# Tuning an antibody against a DUF6673 protein

The starting design is an antibody Fv modelled against helices of a DUF6673 domain-containing protein from Lachnospiraceae.

Starting design: VH: DVQLQESGPSLVKPSQTLSLTCSVTGDSFFRSKWSWIRKFPGNRLEYMGYVSVTGKAHYNPSLKSRISITRDTSKNQYYLDLNSVTTEDTATYYCANLSYGYWGQGTLVTVSA VL: DIVLTQSPATLSVTPGNSVSLSCRASQSVDNKLHWYQQKSHESPRLLIKYASTLASGIPSRFRGRGRGTRFRLSINSVETEDFGMYFCQQSGELPFTFGGGTKLEIK

Target: MKVKLLGVTLNMNVEELANPDIAKKYEDGIARALIEIVDAGEETVGSEGIRKQCQAVIDTFEDMFGEEDTKKVLGERTNIFRCLDAFDEYVSLYSDVVTPAINERAEKYRRARLNER

A model of the two together, with the target as the first chain:
């Protein structure tokens, strides 16, 4: 099962987020991006504040998914609402997508073991 | 350890706004879907809505004309405002994050003249 | 809204015996059904997530099963600390909803 953000399918499998190194990268990137978004909103008025907030999301996604997939999700032209919506979905990715997928795989394994008996 | 604590008045008059604060302690406020849930007399639980990490809110449609949920990331707090309350809004109010099983201790709010 | 119907409303049991609680959803929630315990004057405590996964720190005498619209919570060899209210909650569709609860009480 591939990761989806804003309906866009990315070149990362959901199971990759169960890897401890990738999970740490995911958590660290969220924490850093949120701090940058808050700081930009408090310090900067107008277009520069919008640009900084978008760039925080872009940097995080490029680090995780690469430049090509990031452009697919966020578009070629920067849009603050699209960036923030994508980031909201990204922050919920582990609890909404990864955890249910891990649980479903564990259930299939338990059923297969019971059937072998 | 993540802890959630509700604060605010325990008594609100009809037609006024009920305002509550949830303070989050511990290293988890970067998570999303910070929720308000209430428990009525008779043990009925109602999910009221949540605010996301970027401040986007999602409300129970039954409340959407009266409810506002907001956050202040720098203070590690999020808030409930419920407008135009009636005695039917008397309940124990919980802040929670259901994705992780985090719940505050709950605060009883009575709506009475 | 997805209606969750719990049964029975009250379940009386002698400690040491086993019980099973039911939750039925008005439409499929896949595996996105969770179980909570709530004792008097306490906040809810997550027991089971995603139908069958035991939450951290929860004793193995608790077990969940089900998918779609029919779910059960089992407690093997009930202990005195298990008495209280049990709620199911769905996260398959907004708004999230809770069942009406099952009161587990000493016989």
């Amino acid at each position: 099962m591939k990761v989806k953000l804003l309906g866009v399918t990315l070149n990362m499998n959901v199971e990759e987020l169960a890897n401890p190194d990738i999970a740490k990268k995911y958590e660290d990137g969220i924490a850093r991006a949120l701090i940058e978004i808050v700081d930009a909103g408090e310090e900067t008025v107008g277009s520069e504040g919008i640009r900084k907030q978008c760039q925080a999301v872009i940097d995080t996604f490029e680090d995780m998914f690469g430049e090509e997939d990031t452009k697919k999700v966020l578009g070629e032209r920067t849009n603050i609402f699209r960036c923030l919506d994508a980031f909201d979905e990204y922050v919920s990715l582990y609890s909404d997508v990864v955890t249910p997928a891990i649980n479903e795989r564990a259930e299939k394994y338990r059923r297969a073991r019971l059937n072998e008996r | 350890d993540v802890q959630l604590q509700e604060s605010g008045p325990s008594l609100v008059k009809p037609s006024q706004t009920l305002s509550l604060t949830c303070s989050v302690t511990g290293d988890s406020f970067f998570r999303s879907k910070w929720s308000w849930i209430r428990k009525f007399p008779g043990n009925r639980l109602e999910y009221m809505g949540y605010v996301s990490v970027t401040g986007k809110a999602h409300y129970n449609p039954s409340l959407k004309s009266r409810i506002s949920i907001t956050r202040d990331t720098s203070k590690n707090q999020y808030y409930l405002d419920l407008n135009s309350v009636t005695t039917e809004d008397t309940a124990t109010y919980y802040c929670a994050n259901l994705s992780y099983g985090y719940w505050g201790q709950g605060t009883l709010v009575t709506v009475s003249a | 809204d997805i209606v969750l119907t719990q049964s029975p409303a009250t379940l009386s049991v002698t400690p040491g015996n086993s019980v099973s609680l039911s939750c039925r959803a008005s439409q499929s929630v896949d595996n996105k059904l969770h179980w909570y315990q709530q004792k008097s004057h306490e906040s809810p405590r997550l027991l089971i997530k995603y139908a069958s996964t035991l939450a951290s720190g929860i004793p193995s005498r608790f077990r969940g099963r089900g998918r779609g619209t029919r779910f059960r919570l089992s407690i093997n060899s009930v202990e005195t600390e298990d008495f209280g209210m049990y709620f199911c909650q769905q996260s398959g569709e907004l708004p999230f909803t809770f069942g009406g609860g099952t009161k587990l009480e000493i016989k």

Numbering is sequential along each chain. Heavy-chain CDR-H2 meets a hydrophobic patch (target Leu34, Phe87 and Val91) and the acidic target residues Asp85 and Asp88. The light chain lies along target Ser95 to Glu104. All structures and outcomes here are computed, and none has been confirmed experimentally.

## 1. Light-chain Tyr50Leu

In CDR-L2, Tyr50 hydrogen-bonds to the target's Ser95 backbone and rests against its Thr99, Pro100 and Asn103. Does the leucine mutant lose or gain affinity?

Prediction: It loses a great deal. No reliable pose emerges, perhaps because leucine cannot replace the broad aromatic face.

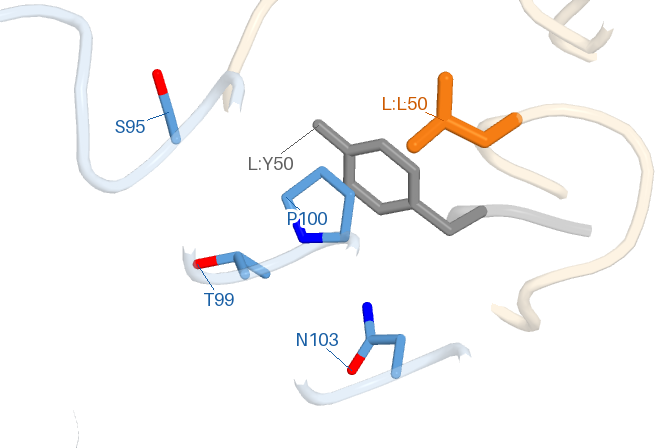
Light-chain Tyr50Leu, old side chain gray and new orange, with target Ser95, Thr99, Pro100 and Asn103 in blue. Here and below, any dashes link polar atoms that lie close in one sampled model; the text counts only contacts that most of the models share.

## 2. Heavy-chain Phe30Tyr / light-chain Tyr50Val

Phe30 in CDR-H1 touches target Ile30, while Tyr50 lies over target Pro100 and its neighbours. Does this pair weaken or strengthen binding?

Prediction: It weakens it sharply. The antibody's placement becomes uncertain; the added hydroxyl or the lost ring could be responsible.

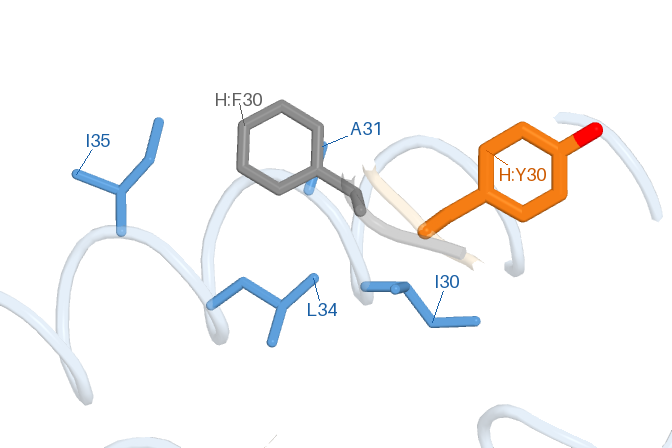
Heavy-chain Phe30Tyr beside target Ile30, Ala31 and Leu34.

## 3. Heavy-chain Lys56Pro

Lys56 in CDR-H2 forms a salt bridge with target Asp85. Should we expect proline to boost binding?

Prediction: No, expect a steep decline. The mutant finds no convincing pose. Proline removes the charge and may also distort the loop.

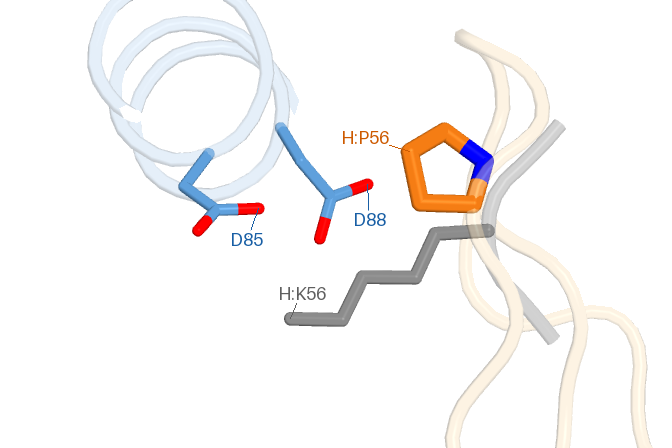
Heavy-chain Lys56Pro with target Asp85 and Asp88.

## 4. Light-chain Ser52Trp

Ser52 in CDR-L2 only grazes target Glu107 and Arg110. Would the antibody bind better or worse with tryptophan?

Prediction: Better. Tryptophan lies against target Glu104 and Glu107, probably covering surface that serine is too small to reach. It joins the working design.

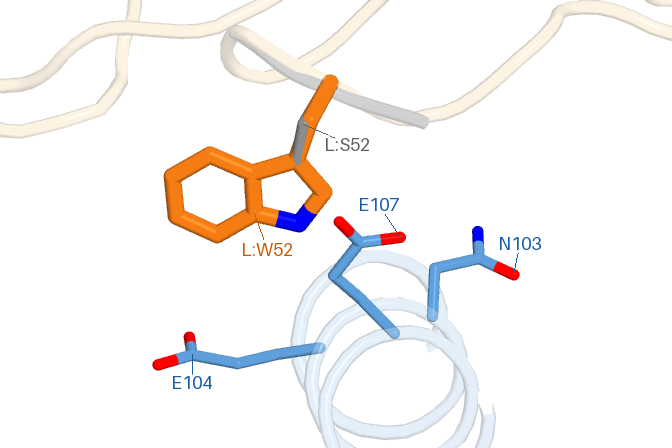
Light-chain Ser52Trp near target Glu104 and Glu107, with the old binder overlaid on the new pose.

## 5. Heavy-chain Ser32Gly / light-chain Trp52Ser

Ser32 in CDR-H1 touches target Val91, and Trp52 covers target Glu104 and Glu107. What is this pair's impact on binding?

Prediction: Strongly negative, most likely. Glycine makes no consistent contact, and serine just brushes target Glu107. New contacts, including a salt bridge from heavy-chain Arg31 to target Glu27, apparently cannot repay the lost packing.

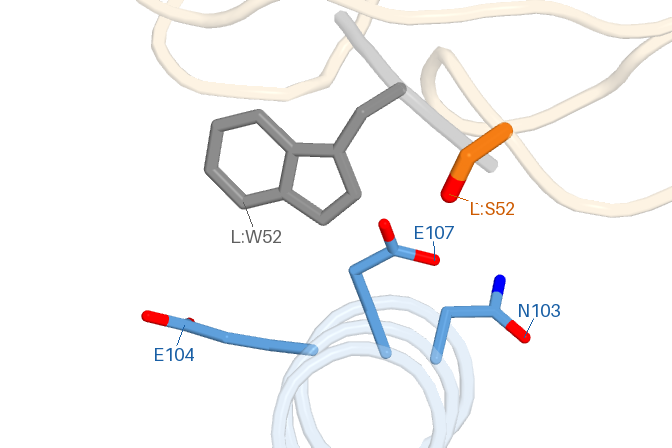
Light-chain Trp52Ser with target Asn103, Glu104 and Glu107.

## 6. Heavy-chain Val53Leu / light-chain Trp52Ser

Val53 in CDR-H2 nestles among target Leu34, Phe87, Asp88 and Val91; Trp52 meets target Glu104 and Glu107. Is affinity lost or gained?

Prediction: Much is lost. No dependable pose remains. Removing tryptophan probably contributes, and leucine may fit the patch poorly.

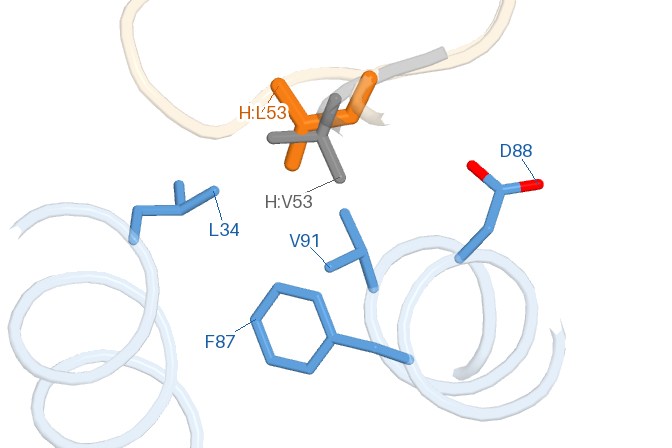
Heavy-chain Val53Leu among target Leu34, Phe87 and Val91.

## 7. Heavy-chain Ser32Thr/Val53Gly

Both original residues touch target Val91, with Val53 also filling the surrounding patch. Do these substitutions weaken or strengthen binding?

Prediction: They weaken it greatly. The complex is poorly defined. Glycine plausibly leaves a hydrophobic gap, though threonine's effect cannot be separated.

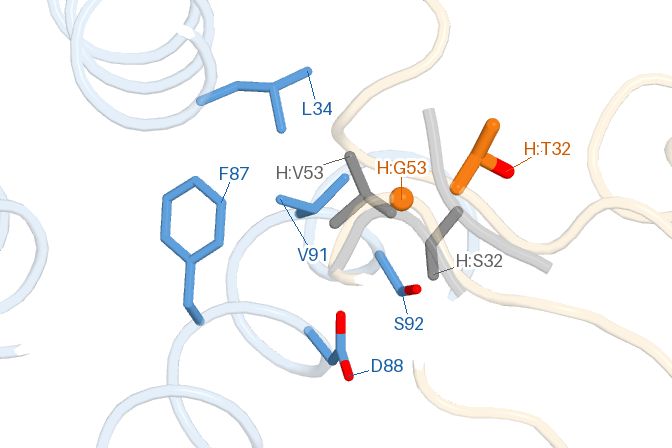
Heavy-chain Ser32Thr/Val53Gly overlaid on the earlier pose, with target Leu34, Phe87, Val91 and Ser92.

## 8. Heavy-chain Ser52Thr

This CDR-H2 serine touches and hydrogen-bonds to target Asp88. Should we expect a boost from threonine?

Prediction: Yes, a boost is likely. Threonine keeps those interactions, while heavy-chain Val53 loses touch with target Asp88. The contacts do not explain the gain, though the extra methyl may steady the loop. The working design adopts it.

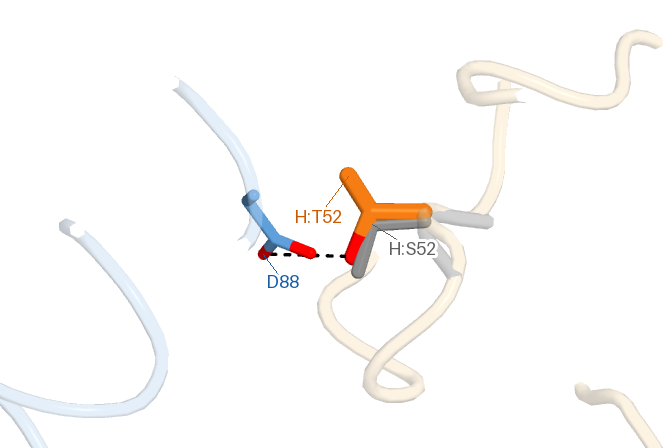
Heavy-chain Ser52Thr beside target Asp88.

## 9. Heavy-chain Phe30Tyr/Val53Tyr

Phe30 now leans on target Ala31 and Leu34, and Val53 on the hydrophobic patch. Would binding be better or worse with tyrosines?

Prediction: Far worse, apparently. No clear pose forms. Tyrosine may be too bulky to replace valine, but either substitution could be at fault.

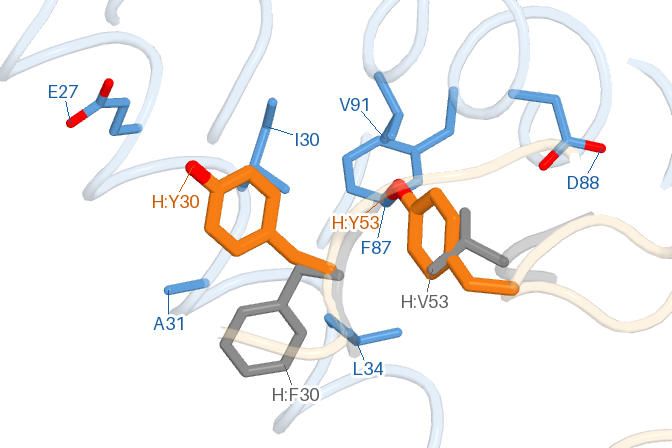
Heavy-chain Phe30Tyr/Val53Tyr with target Ile30, Leu34, Phe87 and Val91.

## 10. Light-chain Tyr50Phe

In the working design, Tyr50 rests on target Pro100. How does removing its hydroxyl affect binding?

Prediction: Negligibly, most likely. Phenylalanine keeps that contact while some heavy-chain contacts shift, suggesting that the ring matters more than the hydroxyl. Tyrosine stays.

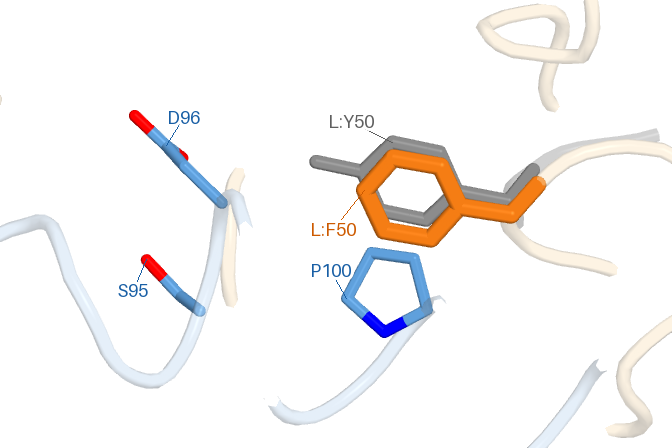
Light-chain Tyr50Phe with target Ser95, Asp96 and Pro100.

## 11. Heavy-chain Ser99Pro

Ser99 in CDR-H3 skims target Ser95 and Asp96. Does this mutant lose or gain affinity?

Prediction: It loses affinity. Proline still brushes target Ser95, but heavy-chain Phe30 and Thr73 lose target Leu34, and heavy-chain Thr54 loses target Phe87. A stiffer loop may shift how the heavy chain sits.

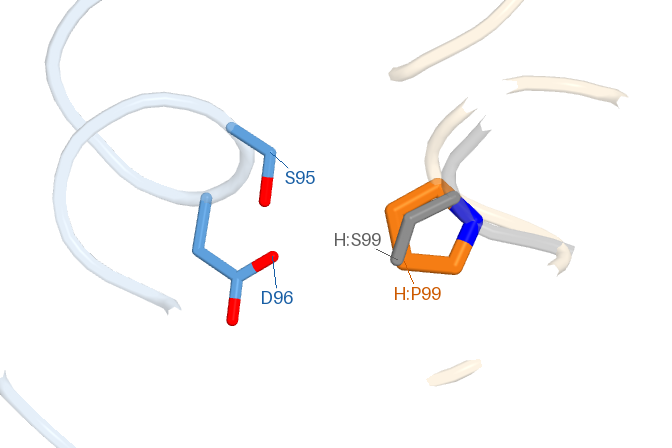
Heavy-chain Ser99Pro near target Ser95 and Asp96.

## 12. Heavy-chain Phe30Tyr/Thr52Lys

Phe30 contacts target Ala31 and Leu34; Thr52 hydrogen-bonds to target Asp88. Does the pair weaken or strengthen binding?

Prediction: It weakens it severely. The pose is unreliable. Lysine may be too long despite its complementary charge, although Phe30Tyr, never tested alone, is also suspect.

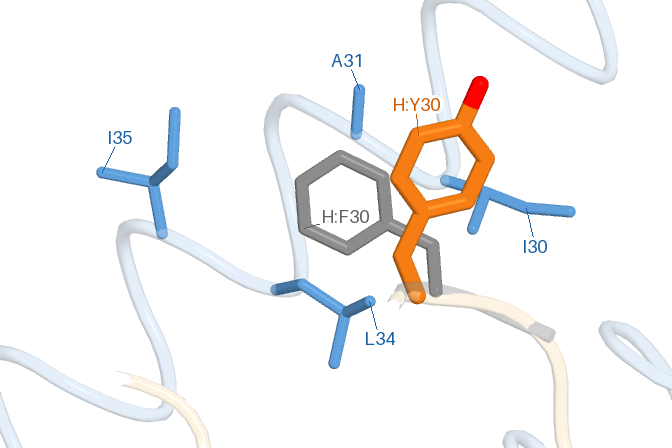
Heavy-chain Phe30Tyr with target Ile30, Ala31 and Leu34.

## 13. Heavy-chain Ser32Pro / light-chain Tyr50Trp

Ser32 now touches target Val91 and Ser92, hydrogen-bonding to the latter; Tyr50 meets target Pro100. Should we expect this pair to boost binding?

Prediction: Yes, probably. Proline keeps the packing without the hydrogen bond, tryptophan spans target Asp96 and Pro100, and heavy-chain Phe30 regains target Ile30. A firmer loop, a wider ring or both may help. Both enter the working design.

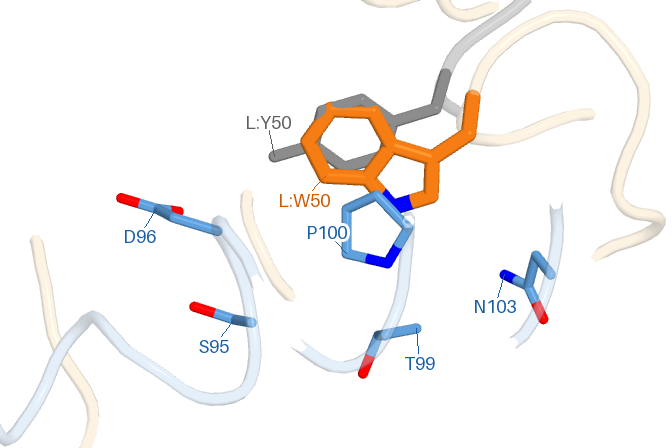
Light-chain Tyr50Trp with target Asp96, Thr99 and Pro100.

## 14. Light-chain Asn31Ile/Thr53Ile

Asn31 in CDR-L1 scarcely reaches target Glu104, while Thr53 in CDR-L2 hydrogen-bonds to target Asn103. Would the antibody bind better or worse after both become isoleucine?

Prediction: Worse, apparently. Ile31 touches target Pro100, and Ile53 stays against target Asn103 without the hydrogen bond. That loss may outweigh the new packing, though neither substitution is tested alone.

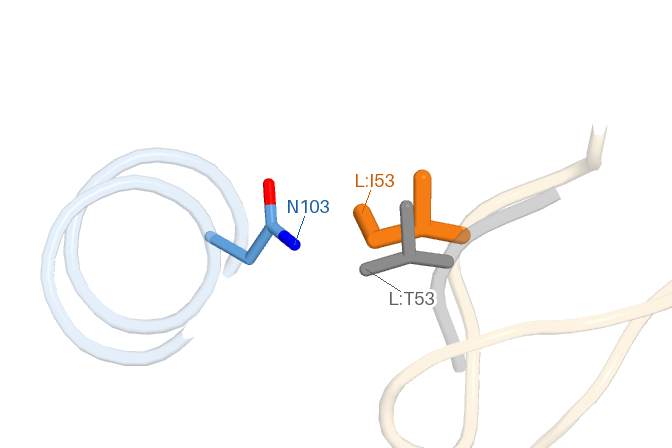
Light-chain Thr53Ile beside target Asn103.

## 15. Heavy-chain Val53Ile

Val53 sits against target Leu34, Phe87 and Val91. What impact does the slightly larger isoleucine have on binding?

Prediction: Negative, most likely. Its partners are unchanged, so contacts alone do not explain the decline. The space may be too snug for another carbon.

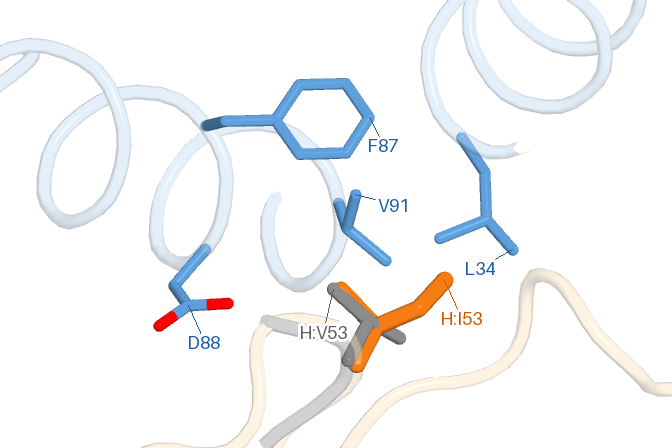
Heavy-chain Val53Ile among target Leu34, Phe87 and Val91.

## 16. Heavy-chain Pro32Gly / light-chain Trp50Ile

Pro32 meets target Val91 and Ser92; Trp50 covers target Asp96 and Pro100. Does the mutant lose or gain affinity relative to the working design?

Prediction: It loses heavily. No trustworthy pose appears, possibly reflecting a looser loop, the missing aromatic ring or both.

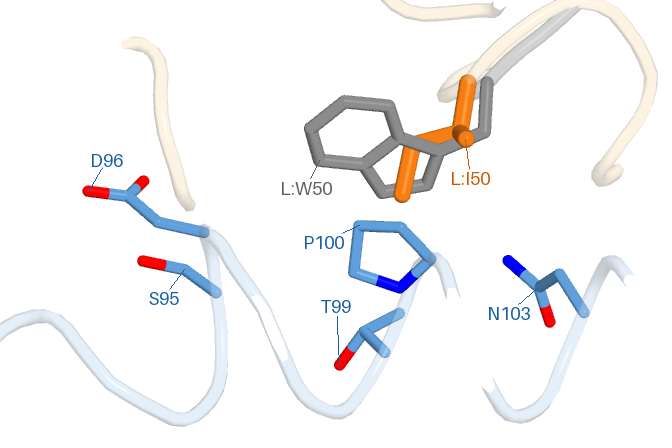
Light-chain Trp50Ile with target Asp96, Thr99 and Pro100.

## 17. Heavy-chain Val53Asn

Val53 occupies the target's hydrophobic patch. Does asparagine weaken or strengthen binding?

Prediction: It weakens it sharply. Asparagine keeps target Leu34 but loses target Phe87 and Val91. Its polar amide probably suits these nonpolar neighbours poorly.

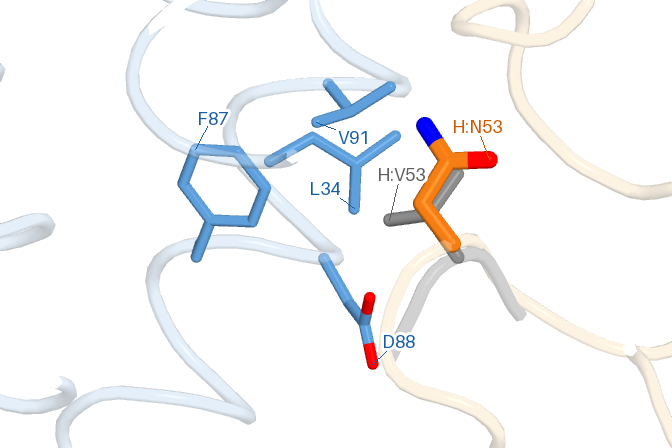
Heavy-chain Val53Asn with target Leu34, Phe87 and Val91.

## 18. Heavy-chain Tyr100Phe

Tyr100 in CDR-H3 lies against target Ser95. Should we expect phenylalanine to boost binding?

Prediction: No, expect little change. The contact persists, so the hydroxyl seems dispensable. The working design keeps tyrosine.

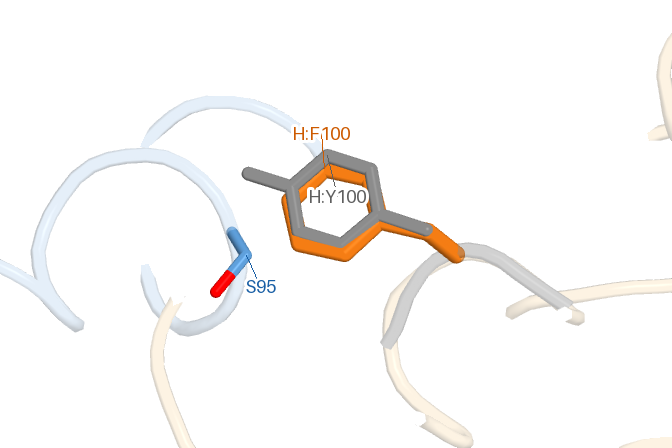
Heavy-chain Tyr100Phe beside target Ser95.

## The final design and what the target wants

The best design carries heavy-chain Ser32Pro/Ser52Thr and light-chain Tyr50Trp/Ser52Trp. It has a well-defined modelled interface and is predicted to bind far better than the start.

Final design: VH: DVQLQESGPSLVKPSQTLSLTCSVTGDSFFRPKWSWIRKFPGNRLEYMGYVTVTGKAHYNPSLKSRISITRDTSKNQYYLDLNSVTTEDTATYYCANLSYGYWGQGTLVTVSA VL: DIVLTQSPATLSVTPGNSVSLSCRASQSVDNKLHWYQQKSHESPRLLIKWAWTLASGIPSRFRGRGRGTRFRLSINSVETEDFGMYFCQQSGELPFTFGGGTKLEIK

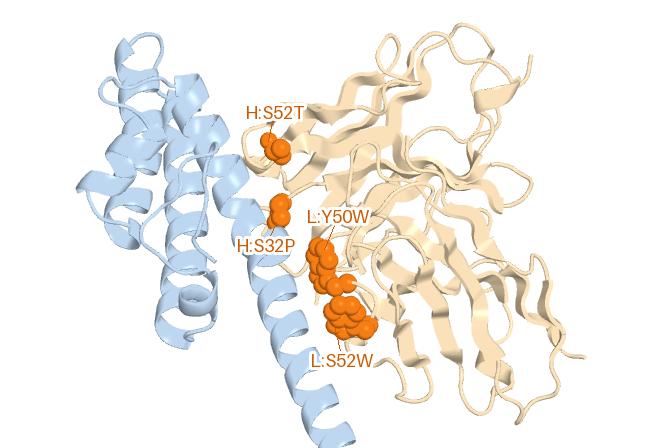
The final complex, target pale blue and binder pale orange, with substituted side chains as orange spheres.

On the heavy chain, the predictions favor compact, nonpolar Val53 against target Leu34, Phe87 and Val91, with Phe30 and Pro32 packing alongside. Small hydroxyl-bearing residues, heavy-chain Thr52 and Thr54, engage target Asp88, while heavy-chain Lys56 and Lys33 pair with target Asp85 and Asp96, respectively.

On the light chain, they favor an aromatic ring at position 50 over target Pro100, tryptophan at 52 against target Glu104 and Glu107, and probably a hydrogen-bonding side chain at 53 for target Asn103.

The predictions argue against larger or polar replacements for heavy-chain Val53, aliphatic residues at light-chain 50, and proline at heavy-chain 56 or 99. Heavy-chain Tyr30, Gly32, Lys52 and Gly53 also merit caution, although each appears only alongside another substitution.